Scientist: What surface does this antibody Fv cover on its target, the secretion system C-terminal sorting domain-containing protein from Rufibacter radiotolerans?

Colleague: Mostly β-strands and adjoining loops, where hydrophobic side chains lie among charged ones. The structures and all effects on binding are presumably fair estimates from a structure prediction model, not measurements.

Scientist: The target sequence is: MKSEVKSLKTESIKSEERAVAYPVPFYDKATIEFTVEQSGKYVINLYDMNGELVREVKSGTAKAGEKNIVELDGKDLADGMYVARILSSTGKKSIKLLKRR

The starting design is: VH: DVQLQESGPSLVKPSQTLSLTCSVTGDSITNLSWSWIRKFPGNRLEYMGYVSFSGNTYYNPSLKSRISITRDTSKNQYYLDLNSVTTEDTATYYCANRQGTYWGQGTLVTVSA VL: DIVLTQSPATLSVTPGNSVSLSCRASQSLDLFFHWYQQKSHESPRLLIKYADERASGIPSRFRGRGRGTRFRLSINSVETEDFGMYFCQQLEDDPYTFGGGTKLEIK

Backbone model:
Amino acid sequence: MKSEVKSLKTESIKSEERAVAYPVPFYDKATIEFTVEQSGKYVINLYDMNGELVREVKSGTAKAGEKNIVELDGKDLADGMYVARILSSTGKKSIKLLKRR
Amino acid sequence: DVQLQESGPSLVKPSQTLSLTCSVTGDSITNLSWSWIRKFPGNRLEYMGYVSFSGNTYYNPSLKSRISITRDTSKNQYYLDLNSVTTEDTATYYCANRQGTYWGQGTLVTVSA
Amino acid sequence: DIVLTQSPATLSVTPGNSVSLSCRASQSLDLFFHWYQQKSHESPRLLIKYADERASGIPSRFRGRGRGTRFRLSINSVETEDFGMYFCQQLEDDPYTFGGGTKLEIK
């Protein structure tokens, strides 16, 4: 949920956690964009529709409120539906992707 | 379906190098990170290290410079070398991906004179 | 190293009853925490990934919860196939570490 607060006595600005992937469908590669509410460690994993882990996409550290852009190389993926899971210190997000030839 | 299988000797003498192979089928090893984990007598598990999907390695400091994990992408295999073994290295050795989704069946390695 | 302390060491239960297994971390963890089952002569089996998400094929009677330093694995209506060892693992900080295990056995 997006929360916008004009501080009465604080300089903090709450960030909204978002995640999107494009294009849909994708051929050779897809782009995953996400933000986190709290700075910390993240992991992005790709699963097939049977729930099996097929790819470690990226891991690293994300700063709160900054947009992260991650490329998925899907060249060798079979056609079909996939789920990207983004795990961060404050949340879990799932994004559906569709691979087409 | 991803499958892992350990292979290597079941008996190693003290001071020698323990060398194990994990053969991976069902996916390219460049898609995941691959680890070695061992289980000692008494059910204690130790995470030994991994080779990442990009080829970088991490080793448990408890193994210091004794451990090496490598991979051969053309054979779809990755390897454990553990130098200067002692009887305290007797354990069941497992290959697994870093997330713990896929495991080999494990191989018991006994270090004995 | 992050120490994971599992309790109890052994848990005896009559099938059909529910149980809860505990894992305590020596420092606060985020979501990088897993639970495994290991039956005799088998490899570990991932049950719960990232604190509360069931792995593929895991029955709904298994439920993980927790945050910070305290994590629990619940098994509702234990079935005979559930007996064996249970391990927690943290993947928050290197080296990754496991708990000492809880043996779930028939009463």

How do they meet?

Colleague: I number each chain sequentially, with H: for heavy, L: for light and no prefix for the target. The heavy chain covers E52 through E56 and reaches N45. The light chain covers K41, V43 and the stretch from R85 to K92. This design is our first template, and any step that ranks better replaces it.

Scientist: What happens with N to R at position H:31, in CDR-H1?

Colleague: It ranks far worse. H:N31 lies against R55 and hydrogen-bonds to it, whereas the arginine variant cannot be placed reliably. Putting one positive charge beside another is a likely cause.

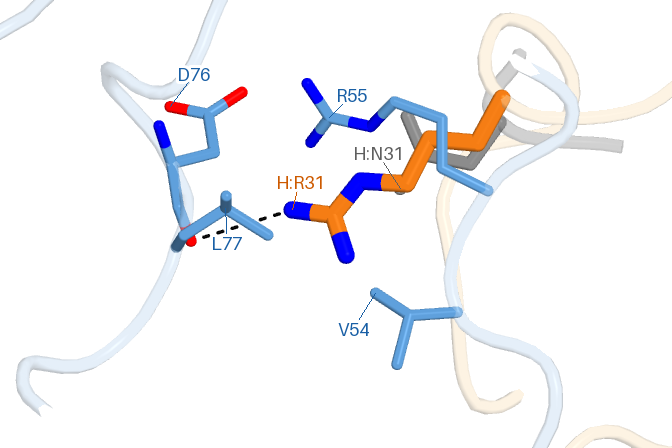
N to R at H:31 near R55, with the old side chain gray, the new one orange and target residues blue. Throughout, dashed lines are the polar contacts of just the one model drawn; the text counts only contacts that most of the models share.

Scientist: And D to M at position L:52, in CDR-L2?

Colleague: Computed binding goes down. The aspartate forms a salt bridge with K92, which neutral methionine cannot do. That probably matters, though the variant's pose is too uncertain to interpret.

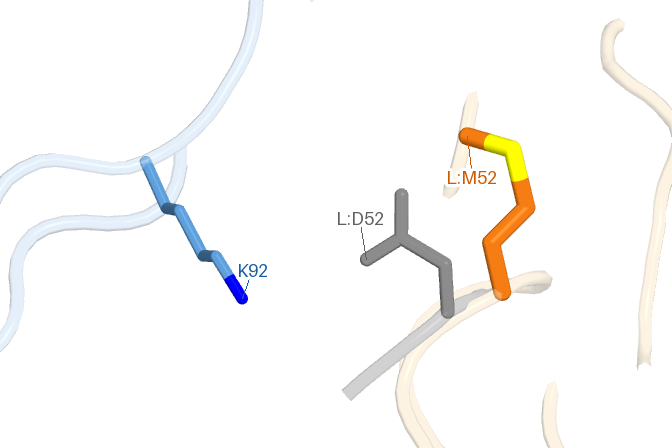
D to M at L:52, with target K92.

Scientist: What about L to I at position L:31, in CDR-L1?

Colleague: The modelled interface improves, making this the template. Leucine rests on G91 and K92, while isoleucine keeps K92 and reaches L87. Its branch near the backbone may suit that hydrophobic neighbor. L:R67 also gains a hydrogen bond to the S89 backbone.

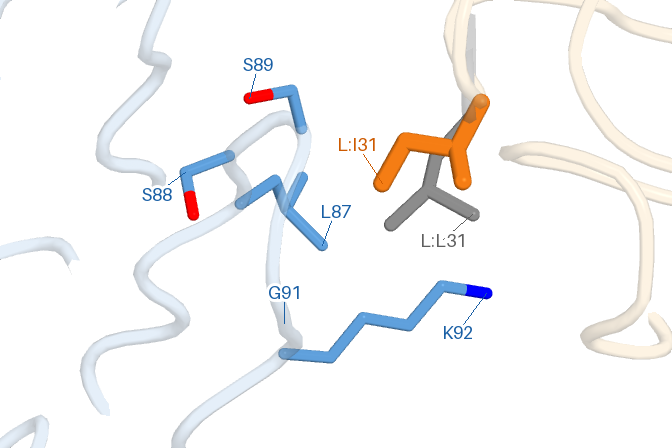
L to I at L:31, with target L87, G91 and K92.

Scientist: How does T to I at position H:101, in CDR-H3, fare?

Colleague: It is predicted to be helpful, and we keep it. Both residues only graze L53, so any benefit may be indirect. H:Y102 now leans on L53 and hydrogen-bonds to E52, and L:Y96 bonds to K41, although other contacts fade, including L:Y50's bond to N45.

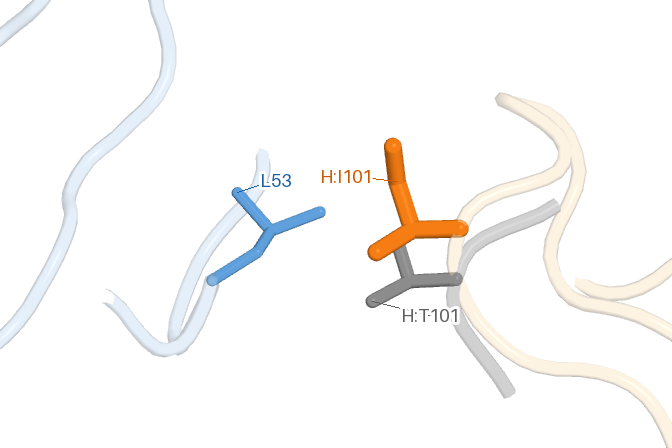
T to I at H:101, with target L53.

Scientist: Suppose we make S to Y at position H:33, in CDR-H1.

Colleague: That ranks much worse. The small serine hydrogen-bonds to E56, and with tyrosine no dependable pose emerges. I suspect the ring has too little room.

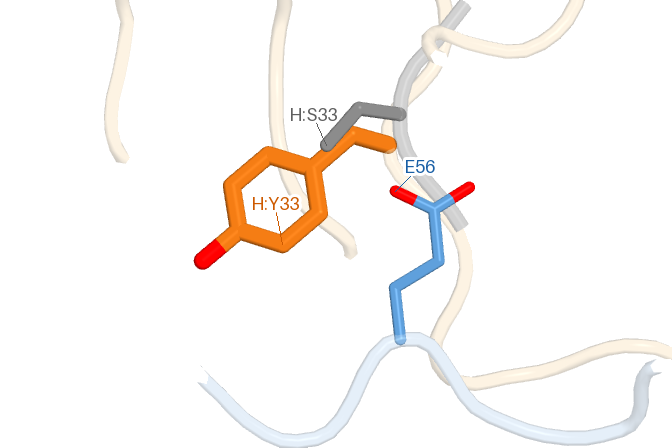
S to Y at H:33, with target E56.

Scientist: What about E to D at position L:53, in CDR-L2, together with D to L at position L:93, in CDR-L3?

Colleague: Computed binding drops sharply. Yet the shorter acid retains the salt bridges to R85 and K92, and neither residue at L:93 holds a target contact. L:Y96 loses its bond to K41, but the contacts explain little, and I can't separate the substitutions.

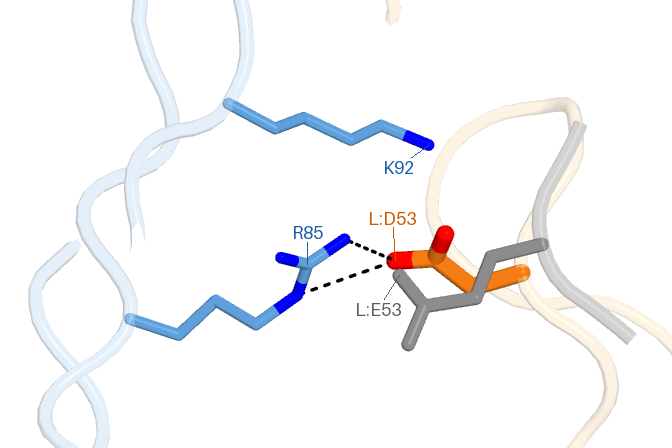
E to D at L:53, with target R85 and K92.

Scientist: And Y to F at position H:102, in CDR-H3, with F to I at position L:32, in CDR-L1?

Colleague: The modelled interface deteriorates badly. H:Y102 bonds to E52 and the L53 backbone, while phenylalanine, lacking the hydroxyl, has no lasting contact. L:F32 spreads across K41, V43, L87 and S88, while isoleucine retains only V43. Either loss could be responsible.

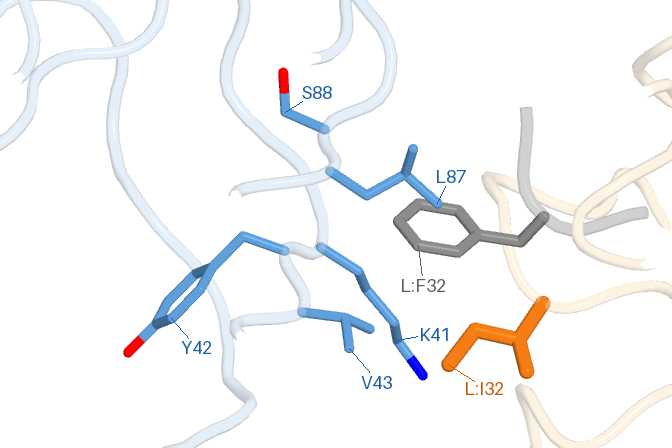
F to I at L:32, with target K41, V43, L87 and S88.

Scientist: What does D to G at position L:30, in CDR-L1, do?

Colleague: The design is predicted to bind better and becomes the template. Aspartate sits against S89, which glycine hardly reaches. H:S33 regains a backbone hydrogen bond with E56, while L:R67 loses its bond to S89. Perhaps glycine lets the loop settle, or avoids partly burying an unpaired charge.

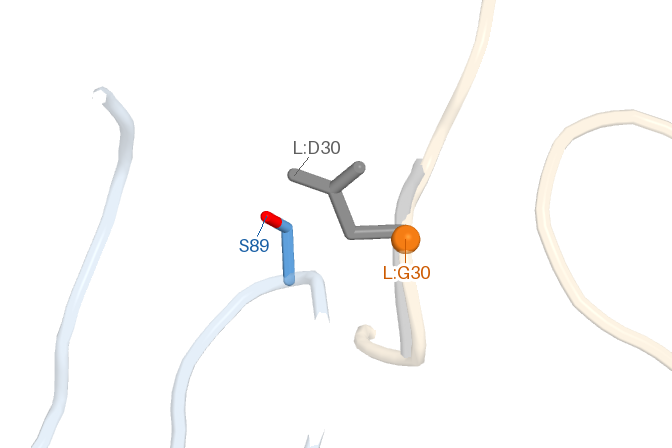
D to G at L:30, with target S89.

Scientist: How about Q to L at position H:99, in CDR-H3, plus I back to L at position L:31?

Colleague: The pair ranks worse. Leucine at H:99 cannot make glutamine's hydrogen bond to N45. At L:31, contact shifts from L87 and S88 toward S89 and G91. That fits the earlier preference for isoleucine, but both substitutions may contribute.

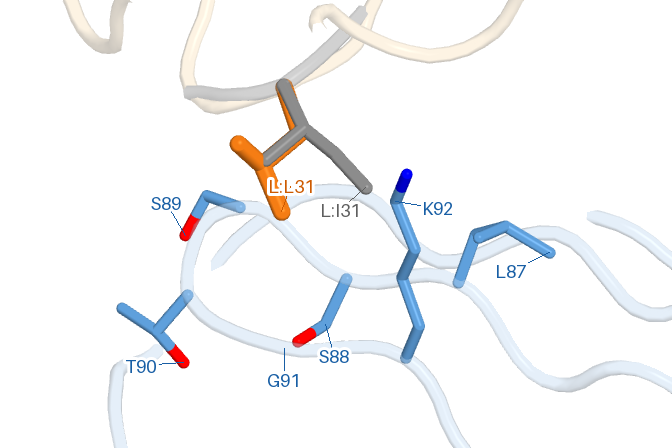
I to L at L:31, with target L87 through K92.

Scientist: And R to G at position H:98, in CDR-H3?

Colleague: It is predicted to be harmless but no help, so the template stays. The arginine's salt bridge to E56 disappears, and H:Q99 settles against E56. This charge pair seems dispensable, perhaps because E56 has other partners.

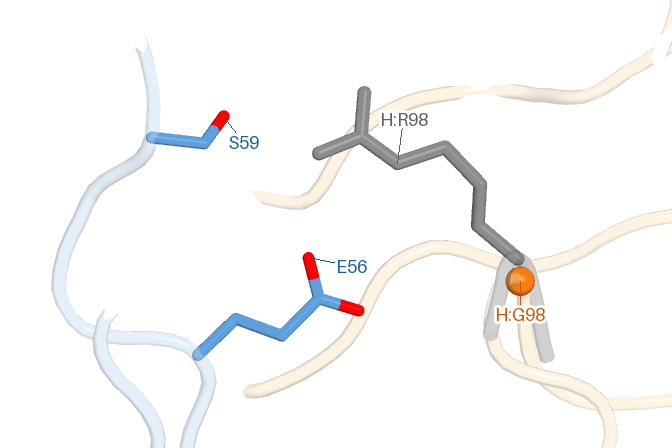
R to G at H:98, with target E56 and S59.

Scientist: What comes of L to V at position H:32 and S to Q at position H:33, both in CDR-H1?

Colleague: Predicted binding is much worse. The shorter valine gives up leucine's contact with L53 and R55. Glutamine keeps the backbone bond to E56 but loses serine's side-chain bond, and H:N31 no longer bonds to R55. The loop appears to fit closely, though neither substitution can be blamed alone.

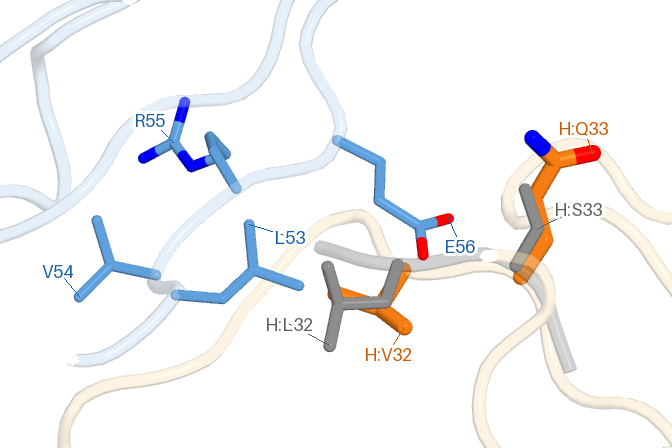
L to V at H:32 and S to Q at H:33, with target L53 through E56.

Scientist: What about F to M at position L:32?

Colleague: On its own, that ranks far worse. The ring covers K41, Y42, V43, L87 and S88, whereas methionine merely brushes V43. L:L91 and L:Y96 also lose their bonds to K41. A flexible hydrophobic chain seems a poor replacement for a broad, flat ring.

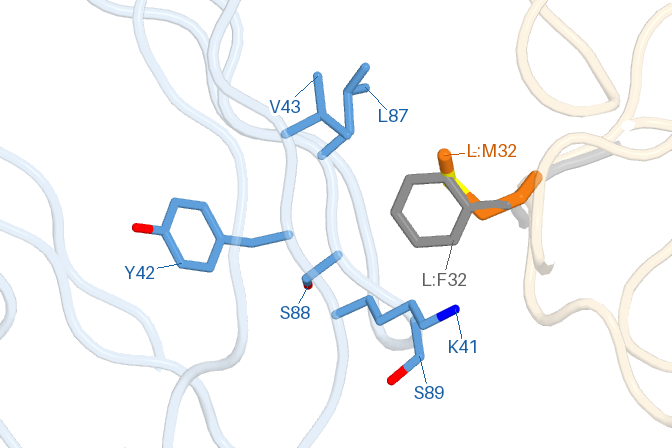
F to M at L:32, with target K41 through V43 and L87 through S89.

Scientist: And Q to K at position H:99?

Colleague: Computed binding falls steeply. The bond to N45 goes, and lysine only skims V43, N45, L53 and E56. It forms no salt bridge despite the nearby acid, so its charge may be left poorly compensated.

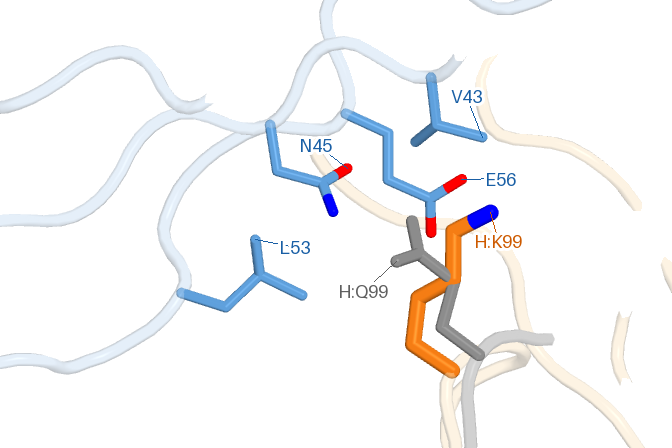
Q to K at H:99, with target V43, N45, L53 and E56.

Scientist: How does F to L at position L:32 fare alongside Y to P at position L:96, in CDR-L3?

Colleague: Together they are predicted to be harmful. Leucine retains K41 and L87 but leaves the rest of the ring's patch, and proline removes tyrosine's hydrogen bond to K41. Both losses are plausible causes.

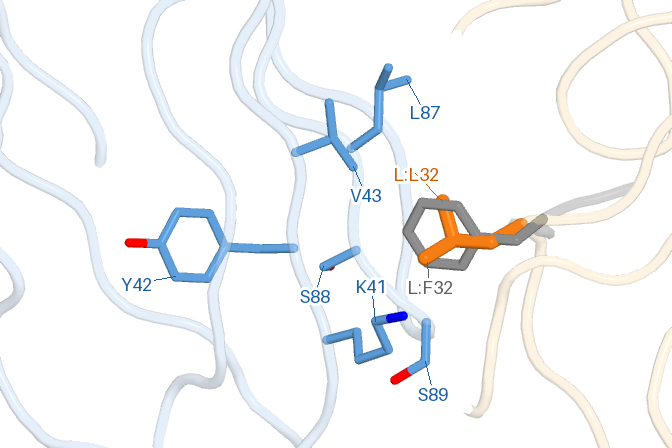
F to L at L:32, with target K41 through V43 and L87 through S89.

Scientist: What happens with N to D at position H:31?

Colleague: It ranks about the same, and the template is unchanged. The hydrogen bond to R55 becomes a salt bridge, and the backbone bond to E56 remains. The charge pair may only just repay the cost of shedding water.

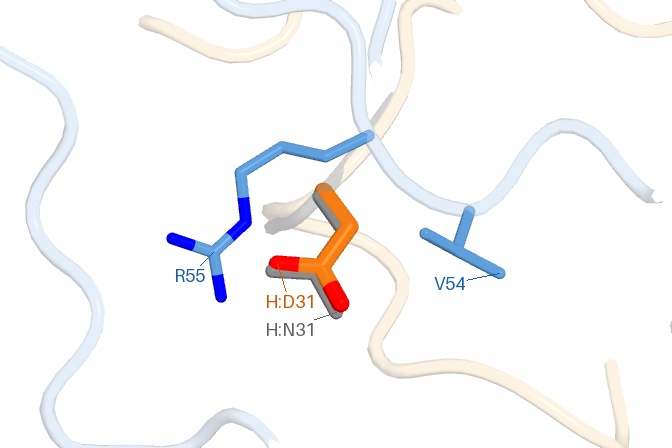
N to D at H:31, with target V54 and R55.

Scientist: And N to D at position H:31 combined with S to E at position H:54, in CDR-H2?

Colleague: Computed binding goes up, and both substitutions enter the template. H:D31 again pairs with R55, while H:R98 loses its bridge to E56. Since aspartate alone changes little, the gain seems to need H:E54, alone or in combination. Neither serine nor glutamate there touches the target consistently, so the contacts don't show why.

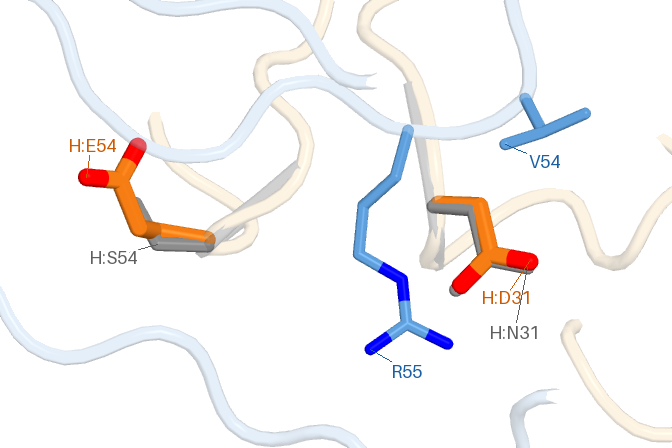
N to D at H:31 and S to E at H:54, with target V54 and R55.

Scientist: What about L to K at position L:91, in CDR-L3?

Colleague: The modelled interface deteriorates. Either residue bonds to K41 through its backbone, but the variant loses the bonds from H:Q99 to N45 and from H:Y102 to E52. A positive charge near K41 may unsettle the fit.

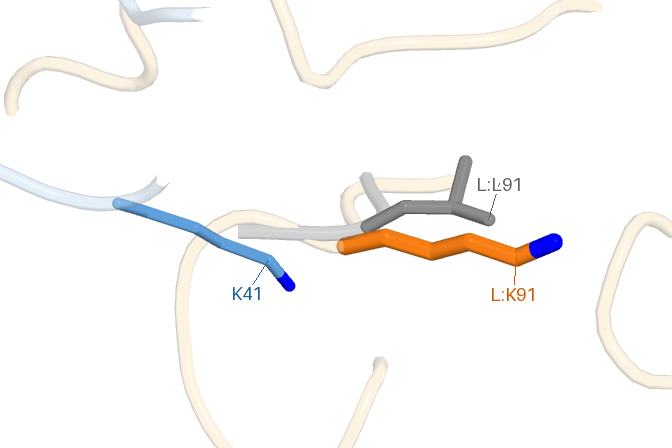
L to K at L:91, with target K41.

Scientist: And Y to K at position L:50, in CDR-L2?

Colleague: It is predicted to be very harmful. Lysine preserves tyrosine's contact with L87 and backbone bond to K92, but brings a positive charge close to R85, as L:K49 now does too. Repulsion is a likely explanation, perhaps along with losing the ring.

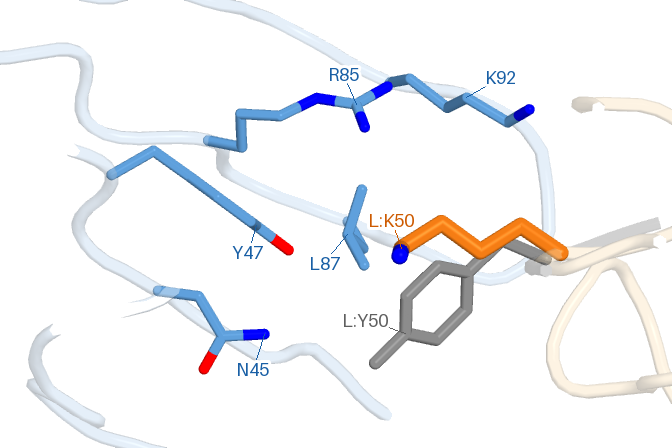
Y to K at L:50, with target R85, L87 and K92.

Scientist: Which design comes out best overall?

Colleague: The one carrying H:D31, H:E54, H:I101, L:G30 and L:I31. It ranks far better than the start, and its interface is predicted with confidence. Its sequence is: VH: DVQLQESGPSLVKPSQTLSLTCSVTGDSITDLSWSWIRKFPGNRLEYMGYVSFEGNTYYNPSLKSRISITRDTSKNQYYLDLNSVTTEDTATYYCANRQGIYWGQGTLVTVSA VL: DIVLTQSPATLSVTPGNSVSLSCRASQSLGIFFHWYQQKSHESPRLLIKYADERASGIPSRFRGRGRGTRFRLSINSVETEDFGMYFCQQLEDDPYTFGGGTKLEIK

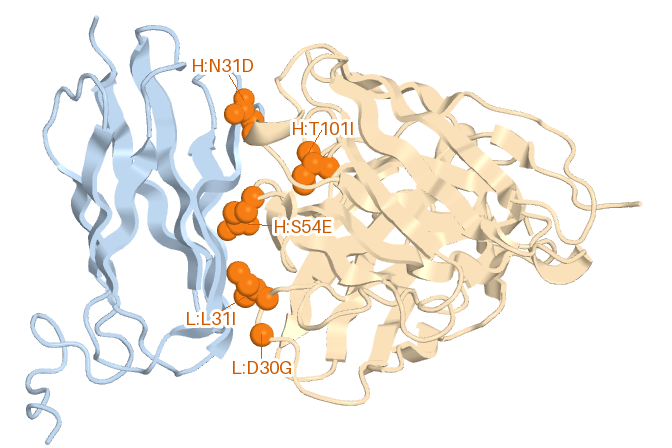
The final complex, with the target pale blue, the binder pale orange and side chains that differ from the start as orange spheres.

Scientist: So what does this target want from a binder?

Colleague: The predictions favor a broad ring at L:32 over V43 and L87, isoleucine beside it at L:31, and glycine at L:30. Around the basic R85 and K92, they favor an acid at L:52 and tyrosine at L:50, with L:E53 bridging both charges.

On the heavy chain, they favor asparagine or aspartate at H:31 facing R55, small serine at H:33 for E56, and neutral glutamine at H:99 for N45. Isoleucine at H:101 helps, as does glutamate at H:54 in the company of H:D31. H:L32, H:Y102 and L:Y96 look worth keeping, although they are only changed in pairs.

They disfavor new positive charges near R55, R85, K41 or N45, bulk at H:33, and non-aromatic replacements at L:32. A salt bridge alone promises little, since adding one at H:31 or removing one at H:98 leaves predicted binding about the same.